# Editing a minibinder against a CHC2 zinc finger protein

The binder covered a patch of β-strands and adjoining loops on a CHC2 zinc finger domain-containing protein from Pseudonocardiaceae. Arginines projected from the strands, with aromatic side chains and a serine-bearing loop nearby.

Target sequence: MAPPPPGSPESRDIVDLVGRYTSLVPAGPGAWRGTCPVCGSSAFRVRLFYGTFHCFGCGVAGDGDAFLAAVGLCS

Starting binder, a helical protein of 74 residues: QSIRARIIRVIRRAARRSSSSSERRRYYFYADDAETGSPEAQKDIVRYTIREAAKNPKFRREVRELRRLLRLLN

Co-folded model of the target and the binder:
């Protein structure tokens, strides 16, 4: 079961936000990779400096608000 | 040169041929993303890149090359 939703406004860092739902490892400057918390794909990437994520498996992508919406639909 | 390295080079060529800075940035990101992670992740990223590139006829060559290389990746 996922922890309580970390939808708090003080979470400004998308790597910190996404990291609450899935483990992220570095994948180059400002880039991180992990497992998509929506579909489980390993083709999941996060870009710190642009504040975005992208799952190349299921296609969900966007900013932190889009991420929270996506994982909220799966809980 | 490995199939993976060839794929990355084709994606970066598409980035250099992009007509706007945002399009160019996206293709460089696809190339960087495809360089890391598992072979399965690379395949998903390449499939996505092919779908995006196929939307613009100027990338016909890159799309054809990527489709061929993707078939060889296994």
């Amino acid at each position: 079961m996922a922890p309580p939703p970390p939808g708090s406004p003080e979470s400004r860092d998308i790597v910190d936000l996404v990291g609450r739902y899935t483990s992220l490892v570095p994948a180059g400057p400002g880039a991180w990779r992990g497992t998509c918390p929506v579909c489980g794909s390993s083709a999941f990437r996060v870009r710190l400096f642009y504040g975005t994520f992208h799952c190349f498996g299921c296609g969900v992508a966007g900013d932190g608000d889009a991420f929270l919406a996506a994982v909220g639909l799966c809980s | 040169q490995s199939i993976r390295a060839r794929i990355i080079r084709v994606i970066r060529r598409a980035a250099r041929r992009s007509s706007s800075s945002s399009e160019r940035r996206r293709y460089y990101f696809y190339a960087d993303d495809a360089e890391t992670g598992s072979p399965e992740a690379q395949k998903d990223i390449v499939r996505y890149t092919i779908r995006e590139a196929a939307k613009n006829p100027k990338f016909r060559r890159e799309v054809r090359e990527l489709r061929r290389l993707l078939r060889l990746l296994n």

All structures and outcomes here were computed, and none was confirmed by experiment.

On the binder's second helix, Arg25 and Phe29 lay against target Tyr50, while Phe29 and Asp33 engaged target Arg47. Binder Asp33 and Thr36 made backbone hydrogen bonds to target Arg45, and binder Ser38 bonded to target Ser42. The third helix covered target Ala43, His54 and Phe56. Every edit below was made to the binder, starting from the baseline, meaning the best design up to that point.

## Arg25→Tyr and Asp33→Glu

Predicted affinity decreased sharply with Arg25→Tyr and Asp33→Glu, and the variant could not be placed reliably. Arg25 had rested on target Tyr50, and Asp33 had formed a salt bridge with target Arg47. Glutamate keeps the charge but may have reached too far, although either edit could have been responsible.

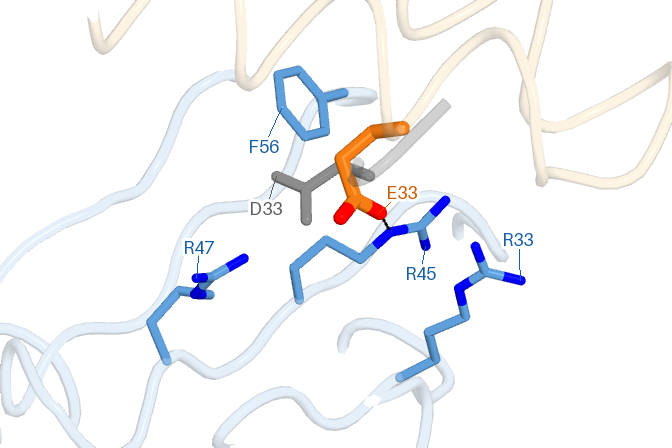
Asp33→Glu near target Arg45, Arg47 and Phe56, with the old side chain gray, the new one orange and target residues blue. These views use one predicted model apiece and draw its polar contacts as dashes; the description keeps to bonds found in a majority of the models.

## Gly37→Ala and Val63→Ile

The variant carrying Gly37→Ala and Val63→Ile badly underperformed in silico, leaving its binding mode uncertain. Gly37, in the loop after the second helix, had only grazed target Arg33 and Arg45, and Val63 had no persistent contact. Glycine permits backbone angles that other residues resist, so the loop edit seemed the likelier cause.

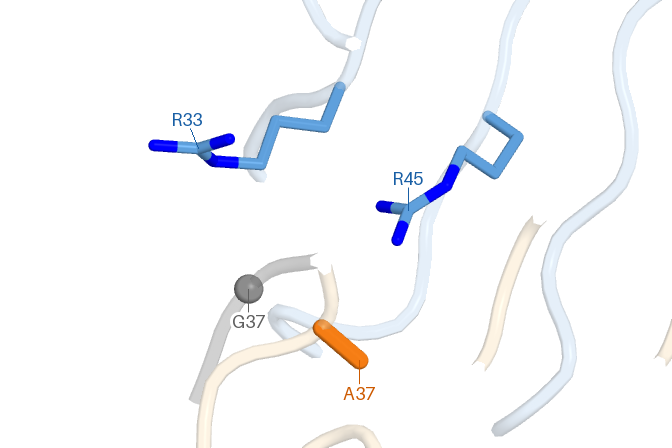
Gly37→Ala beside target Arg33 and Arg45.

## Asp32→Glu and Glu35→Ala

Together, Asp32→Glu and Glu35→Ala were predicted to be advantageous and became part of the baseline. Asp32 had scarcely reached target Arg47, whereas glutamate, one methylene longer, formed a salt bridge with it. Binder Ala41 also settled against target Ser42. Position 35 stayed off the target, making the bridge the plausible explanation, though it was not tested alone.

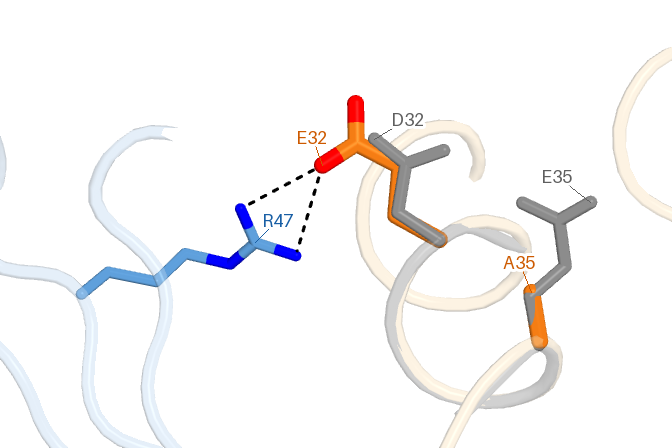
Asp32→Glu and Glu35→Ala with target Arg47.

## Tyr30→Trp and Ile45→Leu

Tyr30→Trp with Ile45→Leu was predicted to be tolerated, with no clear gain, so the baseline stood. Both positions kept their contact with target Phe56. The larger indole also reached target His54, and binder Asp44 met target Gly57, but the added contacts brought no evident benefit.

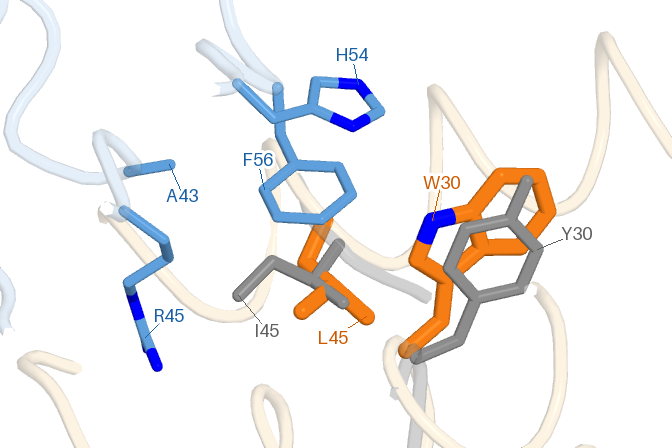
Tyr30→Trp and Ile45→Leu around target His54 and Phe56.

## Ile3→Val and Ser38→Asp

Predicted affinity increased with Ile3→Val and Ser38→Asp, and both were carried forward. Position 3 made no lasting target contact, and Asp38 kept serine's hydrogen bond to target Ser42. A carboxylate may have suited this arginine-rich surface better, but the contacts alone did not explain the gain.

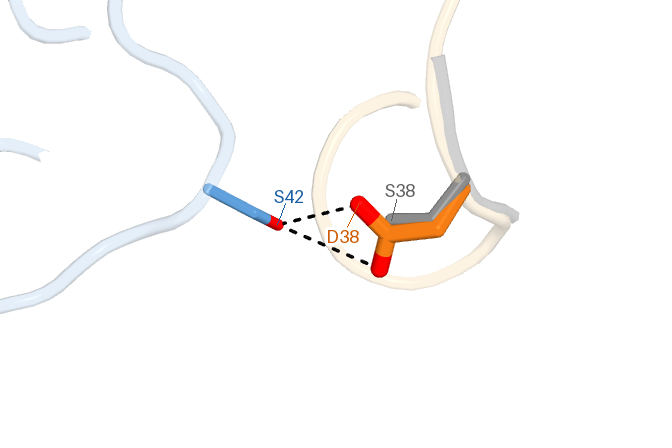
Ser38→Asp next to target Ser42.

## Phe29→Met and Gln42→Leu

With Phe29→Met and Gln42→Leu, the variant outperformed the baseline in silico and replaced it. Met29 gave up target Tyr50 but retained the packing and backbone hydrogen bond with target Arg47. Position 42 remained out of contact, while binder Ala41 gained a backbone hydrogen bond to target Ser42 and binder Asp44 met target Gly57. Either edit may have let the third helix seat more closely.

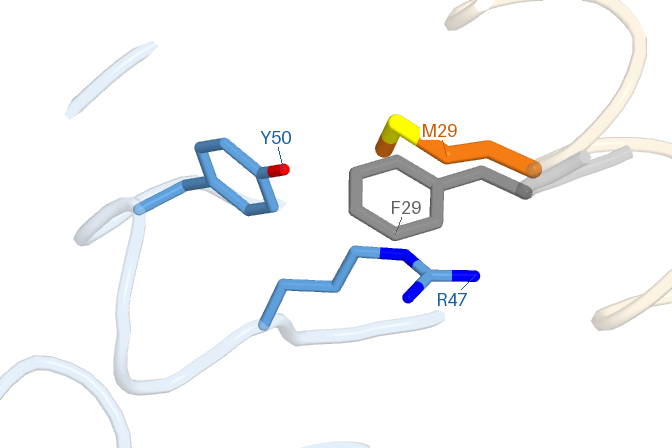
Phe29→Met with target Arg47 and Tyr50.

## Gly37→Tyr and Ala41→Gln

Gly37→Tyr and Ala41→Gln were expected to hurt severely, and no dependable complex emerged. Ala41 had nestled against target Ser42 and Ala43, while Gly37 skimmed target Arg33 and Arg45. One or both sites probably lacked room for a large side chain.

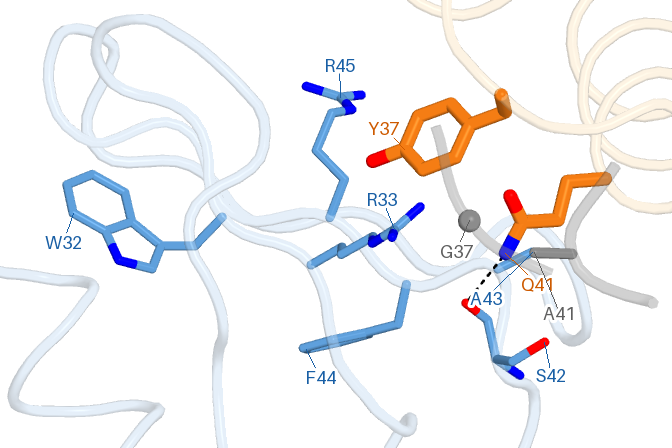
Gly37→Tyr and Ala41→Gln among target Arg33, Ser42, Ala43 and Arg45.

## Glu32→Asp and Gly37→Ala

Combining Glu32→Asp with Gly37→Ala greatly decreased predicted affinity. The shorter acid lost its salt bridge to target Arg47. Backbone hydrogen bonds from binder Thr36 to target Arg45 and from binder Ala41 to target Ser42 also disappeared. Those losses flanked position 37, suggesting that alanine had distorted the loop.

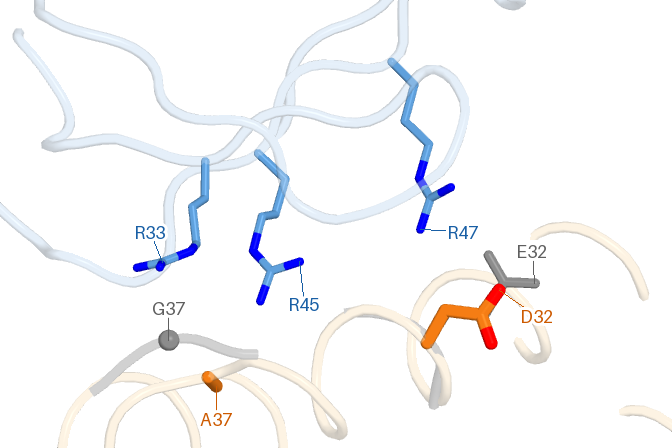
Glu32→Asp and Gly37→Ala with target Arg33, Arg45 and Arg47.

## Tyr30→Thr and Thr36→His

Predicted affinity was essentially unchanged by Tyr30→Thr and Thr36→His, which were not kept. The smaller Thr30 still touched target Phe56. His36 preserved the backbone hydrogen bond to target Arg45 and traded threonine's other bond to that residue for packing and a hydrogen bond at target Ala27, perhaps an even exchange.

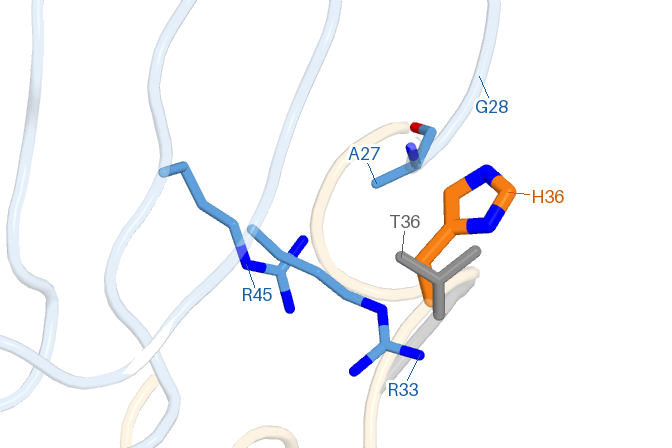
Thr36→His near target Ala27, Arg33 and Arg45.

## Arg25→Val and Gly37→Glu

The pairing of Arg25→Val and Gly37→Glu was predicted to be highly damaging. Valine hardly reached target Tyr50, and Glu37 found no stable partner despite the nearby arginines. Binder Asp33 and Thr36 both lost their backbone hydrogen bonds to target Arg45, again consistent with a displaced loop.

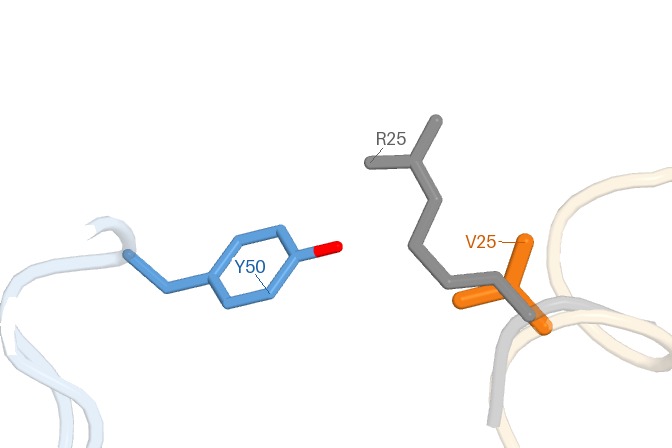
Arg25→Val beside target Tyr50.

## Glu32→Asp and Thr36→Asp

This variant, with Glu32→Asp and Thr36→Asp, underperformed in silico. Asp36 kept the backbone bond to target Arg45, touched target Ala27 and formed a salt bridge with target Arg33. That apparently did not offset losing threonine's other hydrogen bond and the bridge from Glu32 to target Arg47.

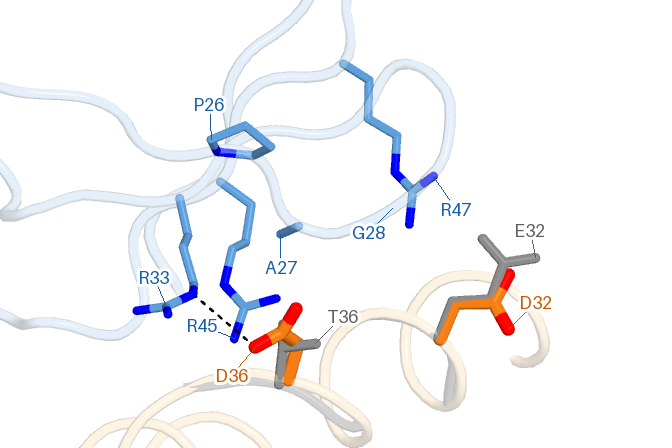
Glu32→Asp and Thr36→Asp with target Ala27, Arg33, Arg45 and Arg47.

## Met29→Arg and Gly37→Ala

Met29→Arg and Gly37→Ala brought a steep decrease in predicted affinity. Arg29 regained contact with target Tyr50, but it placed a positive charge beside target Arg47 and lost the backbone bond there. Binder Thr36 and Ala41 also lost their backbone bonds to the target, so repulsion and loop strain may both have contributed.

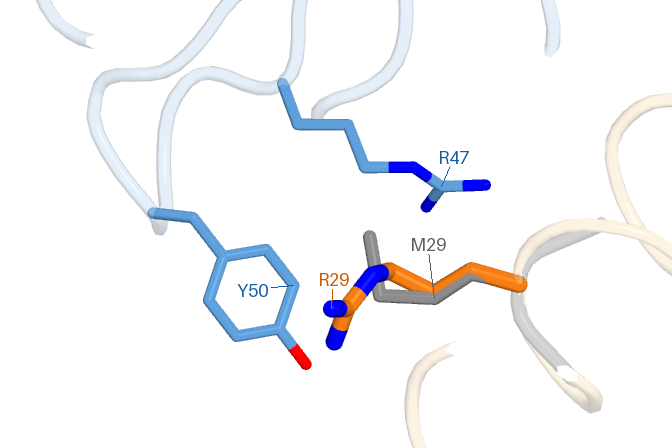
Met29→Arg near target Arg47 and Tyr50.

## Asp33→Arg and Ala41→Met

Introducing Asp33→Arg and Ala41→Met was expected to hurt greatly, and the binder's position became uncertain. In the baseline, Asp33 formed salt bridges with target Arg45 and Arg47, so reversing its charge probably turned attraction into repulsion. Methionine may also have crowded target Ser42 and Ala43.

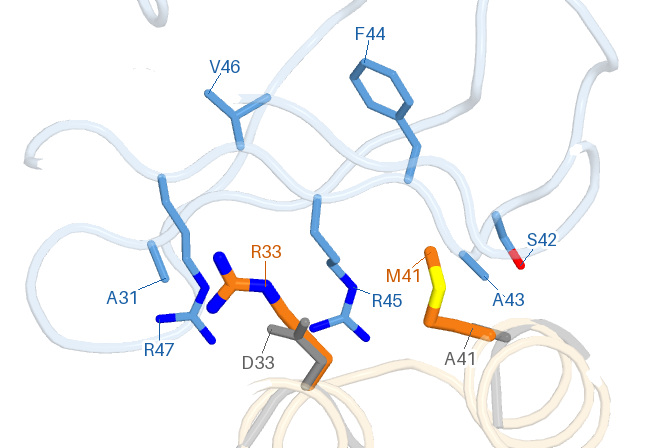
Asp33→Arg and Ala41→Met, laid onto the earlier design's pose, with target Ser42, Ala43, Arg45 and Arg47.

## Thr36→Ile and Gly37→Ala

In silico, Thr36→Ile with Gly37→Ala underperformed by a wide margin. Isoleucine, which lacks threonine's hydroxyl, made no hydrogen bonds to target Arg45, and Ala37 lost touch with the target. Backbone bonds from binder Met29 to target Arg47 and binder Asp33 to target Arg45 vanished too, as though the disturbance had spread into the helix.

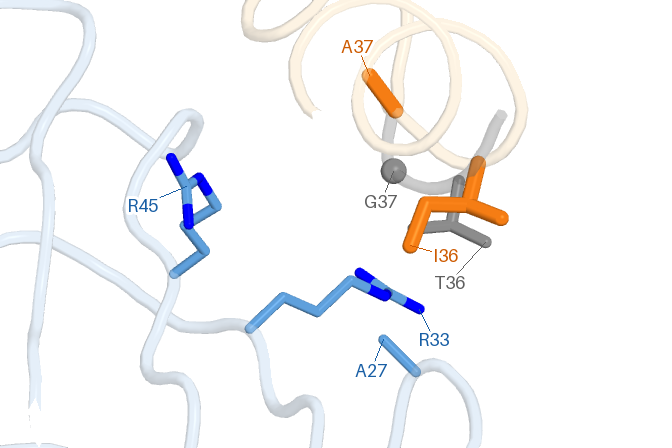
Thr36→Ile and Gly37→Ala near target Ala27, Arg33 and Arg45.

## Tyr30→Phe and Asp44→Asn

Tyr30→Phe and Asp44→Asn were predicted to be damaging. Phe30 still lay against target Phe56, but Asn44 lost aspartate's hydrogen bond to target Ser41 and its contact with target Gly57. Since position 30 had accepted larger changes, removing the carboxylate was the more likely cause.

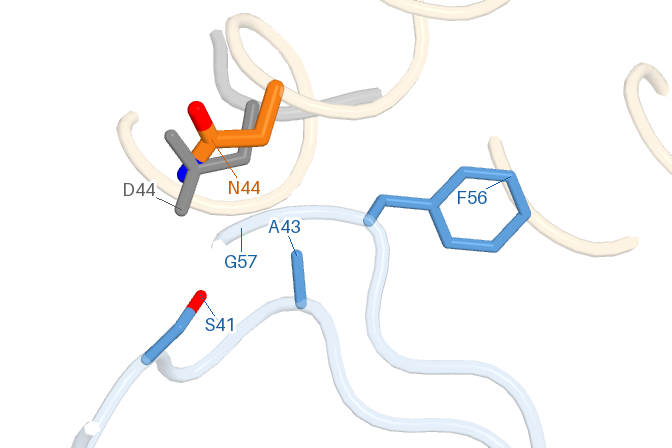
Asp44→Asn with target Ser41, Ala43, Phe56 and Gly57.

## Asp33→Gln and Tyr48→Asn

A large decrease in predicted affinity followed Asp33→Gln and Tyr48→Asn, with no trustworthy binding geometry. Neutral glutamine could not replace the salt bridges of Asp33, and asparagine lacked the ring that Tyr48 had laid against target His54 and Phe56. Their effects could not be separated.

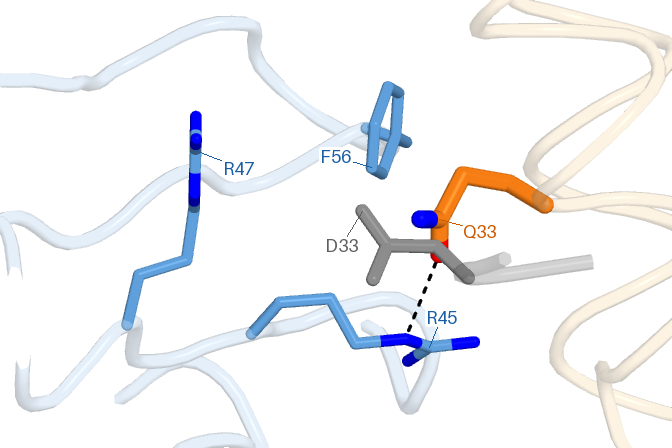
Asp33→Gln among target Arg45, Arg47 and Phe56.

## Glu32→Gln and Asp33→Gln

The variant with Glu32→Gln and Asp33→Gln heavily underperformed in silico and had no well-defined placement. Both acids had paired with target Arg47, and Asp33 with target Arg45 as well. Amides can still form hydrogen bonds, so the result suggested that charge itself mattered here.

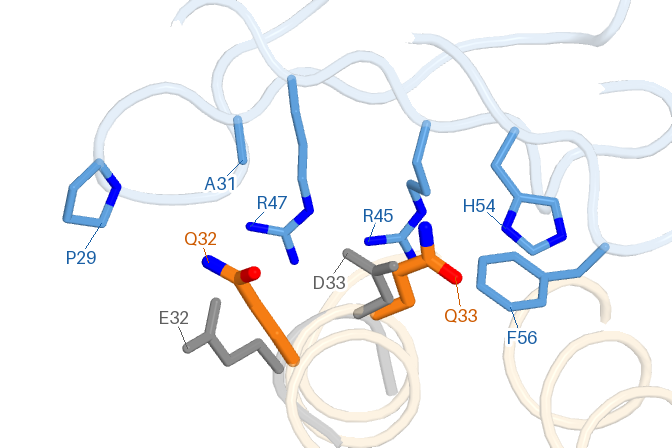
Glu32→Gln and Asp33→Gln, overlaid on the earlier design's pose, with target Arg45, Arg47 and Phe56.

## Glu32→Tyr and Ala41→Trp

Glu32→Tyr plus Ala41→Trp was predicted to be severely damaging, leaving the complex unresolved. Tyrosine removed a charge facing target Arg47, and tryptophan put an indole where a methyl had fitted against target Ser42 and Ala43. Like glutamine and methionine there, it was probably too bulky, though each came with another suspect edit.

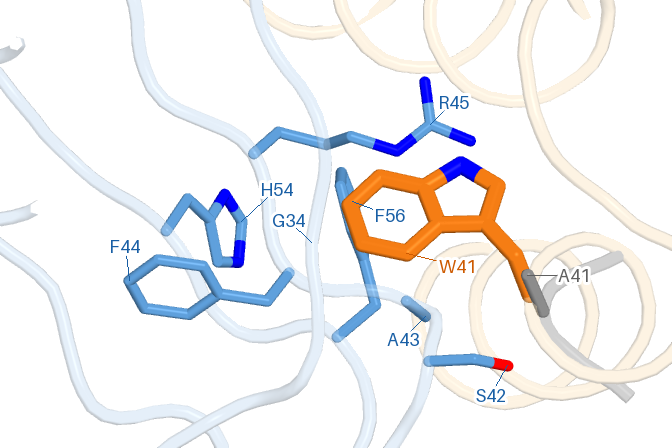
Ala41→Trp, placed on the earlier design's pose, near target Ser42, Ala43 and Phe44.

## Arg25→Met and Ile45→Asp

Predicted affinity decreased drastically with Arg25→Met and Ile45→Asp, and no reliable arrangement was found. Ile45 had provided a hydrophobic surface for target Phe56, as leucine also could, whereas burying a carboxylate there would probably be costly. Changing the Arg25 contact with target Tyr50 may have added to the loss.

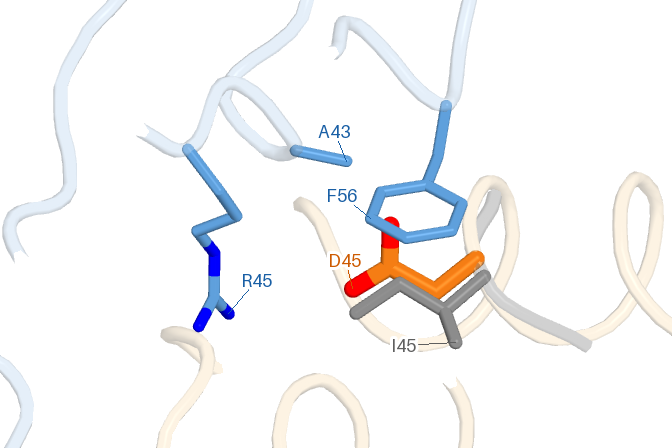
Ile45→Asp, superimposed on the earlier design's pose, with target Ala43, Arg45 and Phe56.

## The final design

The best design carried Ile3→Val, Phe29→Met, Asp32→Glu, Glu35→Ala, Ser38→Asp and Gln42→Leu. It far outperformed the starting binder in silico, and its interface was predicted with confidence.

Final sequence: QSVRARIIRVIRRAARRSSSSSERRRYYMYAEDAATGDPEALKDIVRYTIREAAKNPKFRREVRELRRLLRLLN

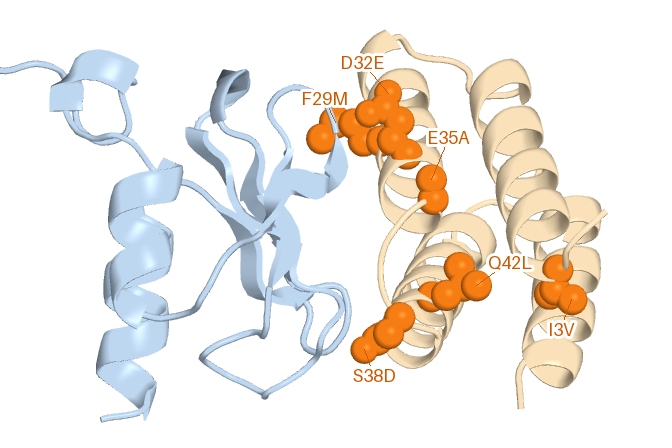
The whole final complex, with the target pale blue, the binder pale orange and side chains that differ from the start as orange spheres.

## What this target wants from a binder

The predictions favored acids facing target Arg45 and Arg47, specifically aspartate at binder position 33 and the longer glutamate at 32. Backbone hydrogen bonds from binder positions 29, 33 and 36 held the same arginines. Methionine at 29 and aspartate at 38 belonged to favored pairs of edits, although neither was isolated.

Around target Phe56, the preferred binder offered an aliphatic residue at 45 and tyrosine at 48, with Asp44 reaching target Ser41. Binder position 30 was permissive, and 36 accepted histidine as well as threonine. Binder Arg25 remained against target Tyr50, but its own importance was unclear.

The predictions also favored keeping binder Gly37 and Ala41 small, since every variant that enlarged either fared far worse, albeit always alongside a second edit. They argued against bulk at those sites, positive charge facing the target's arginines, neutralizing the interface acids, and putting a charge in place of the hydrophobic side chain at binder position 45.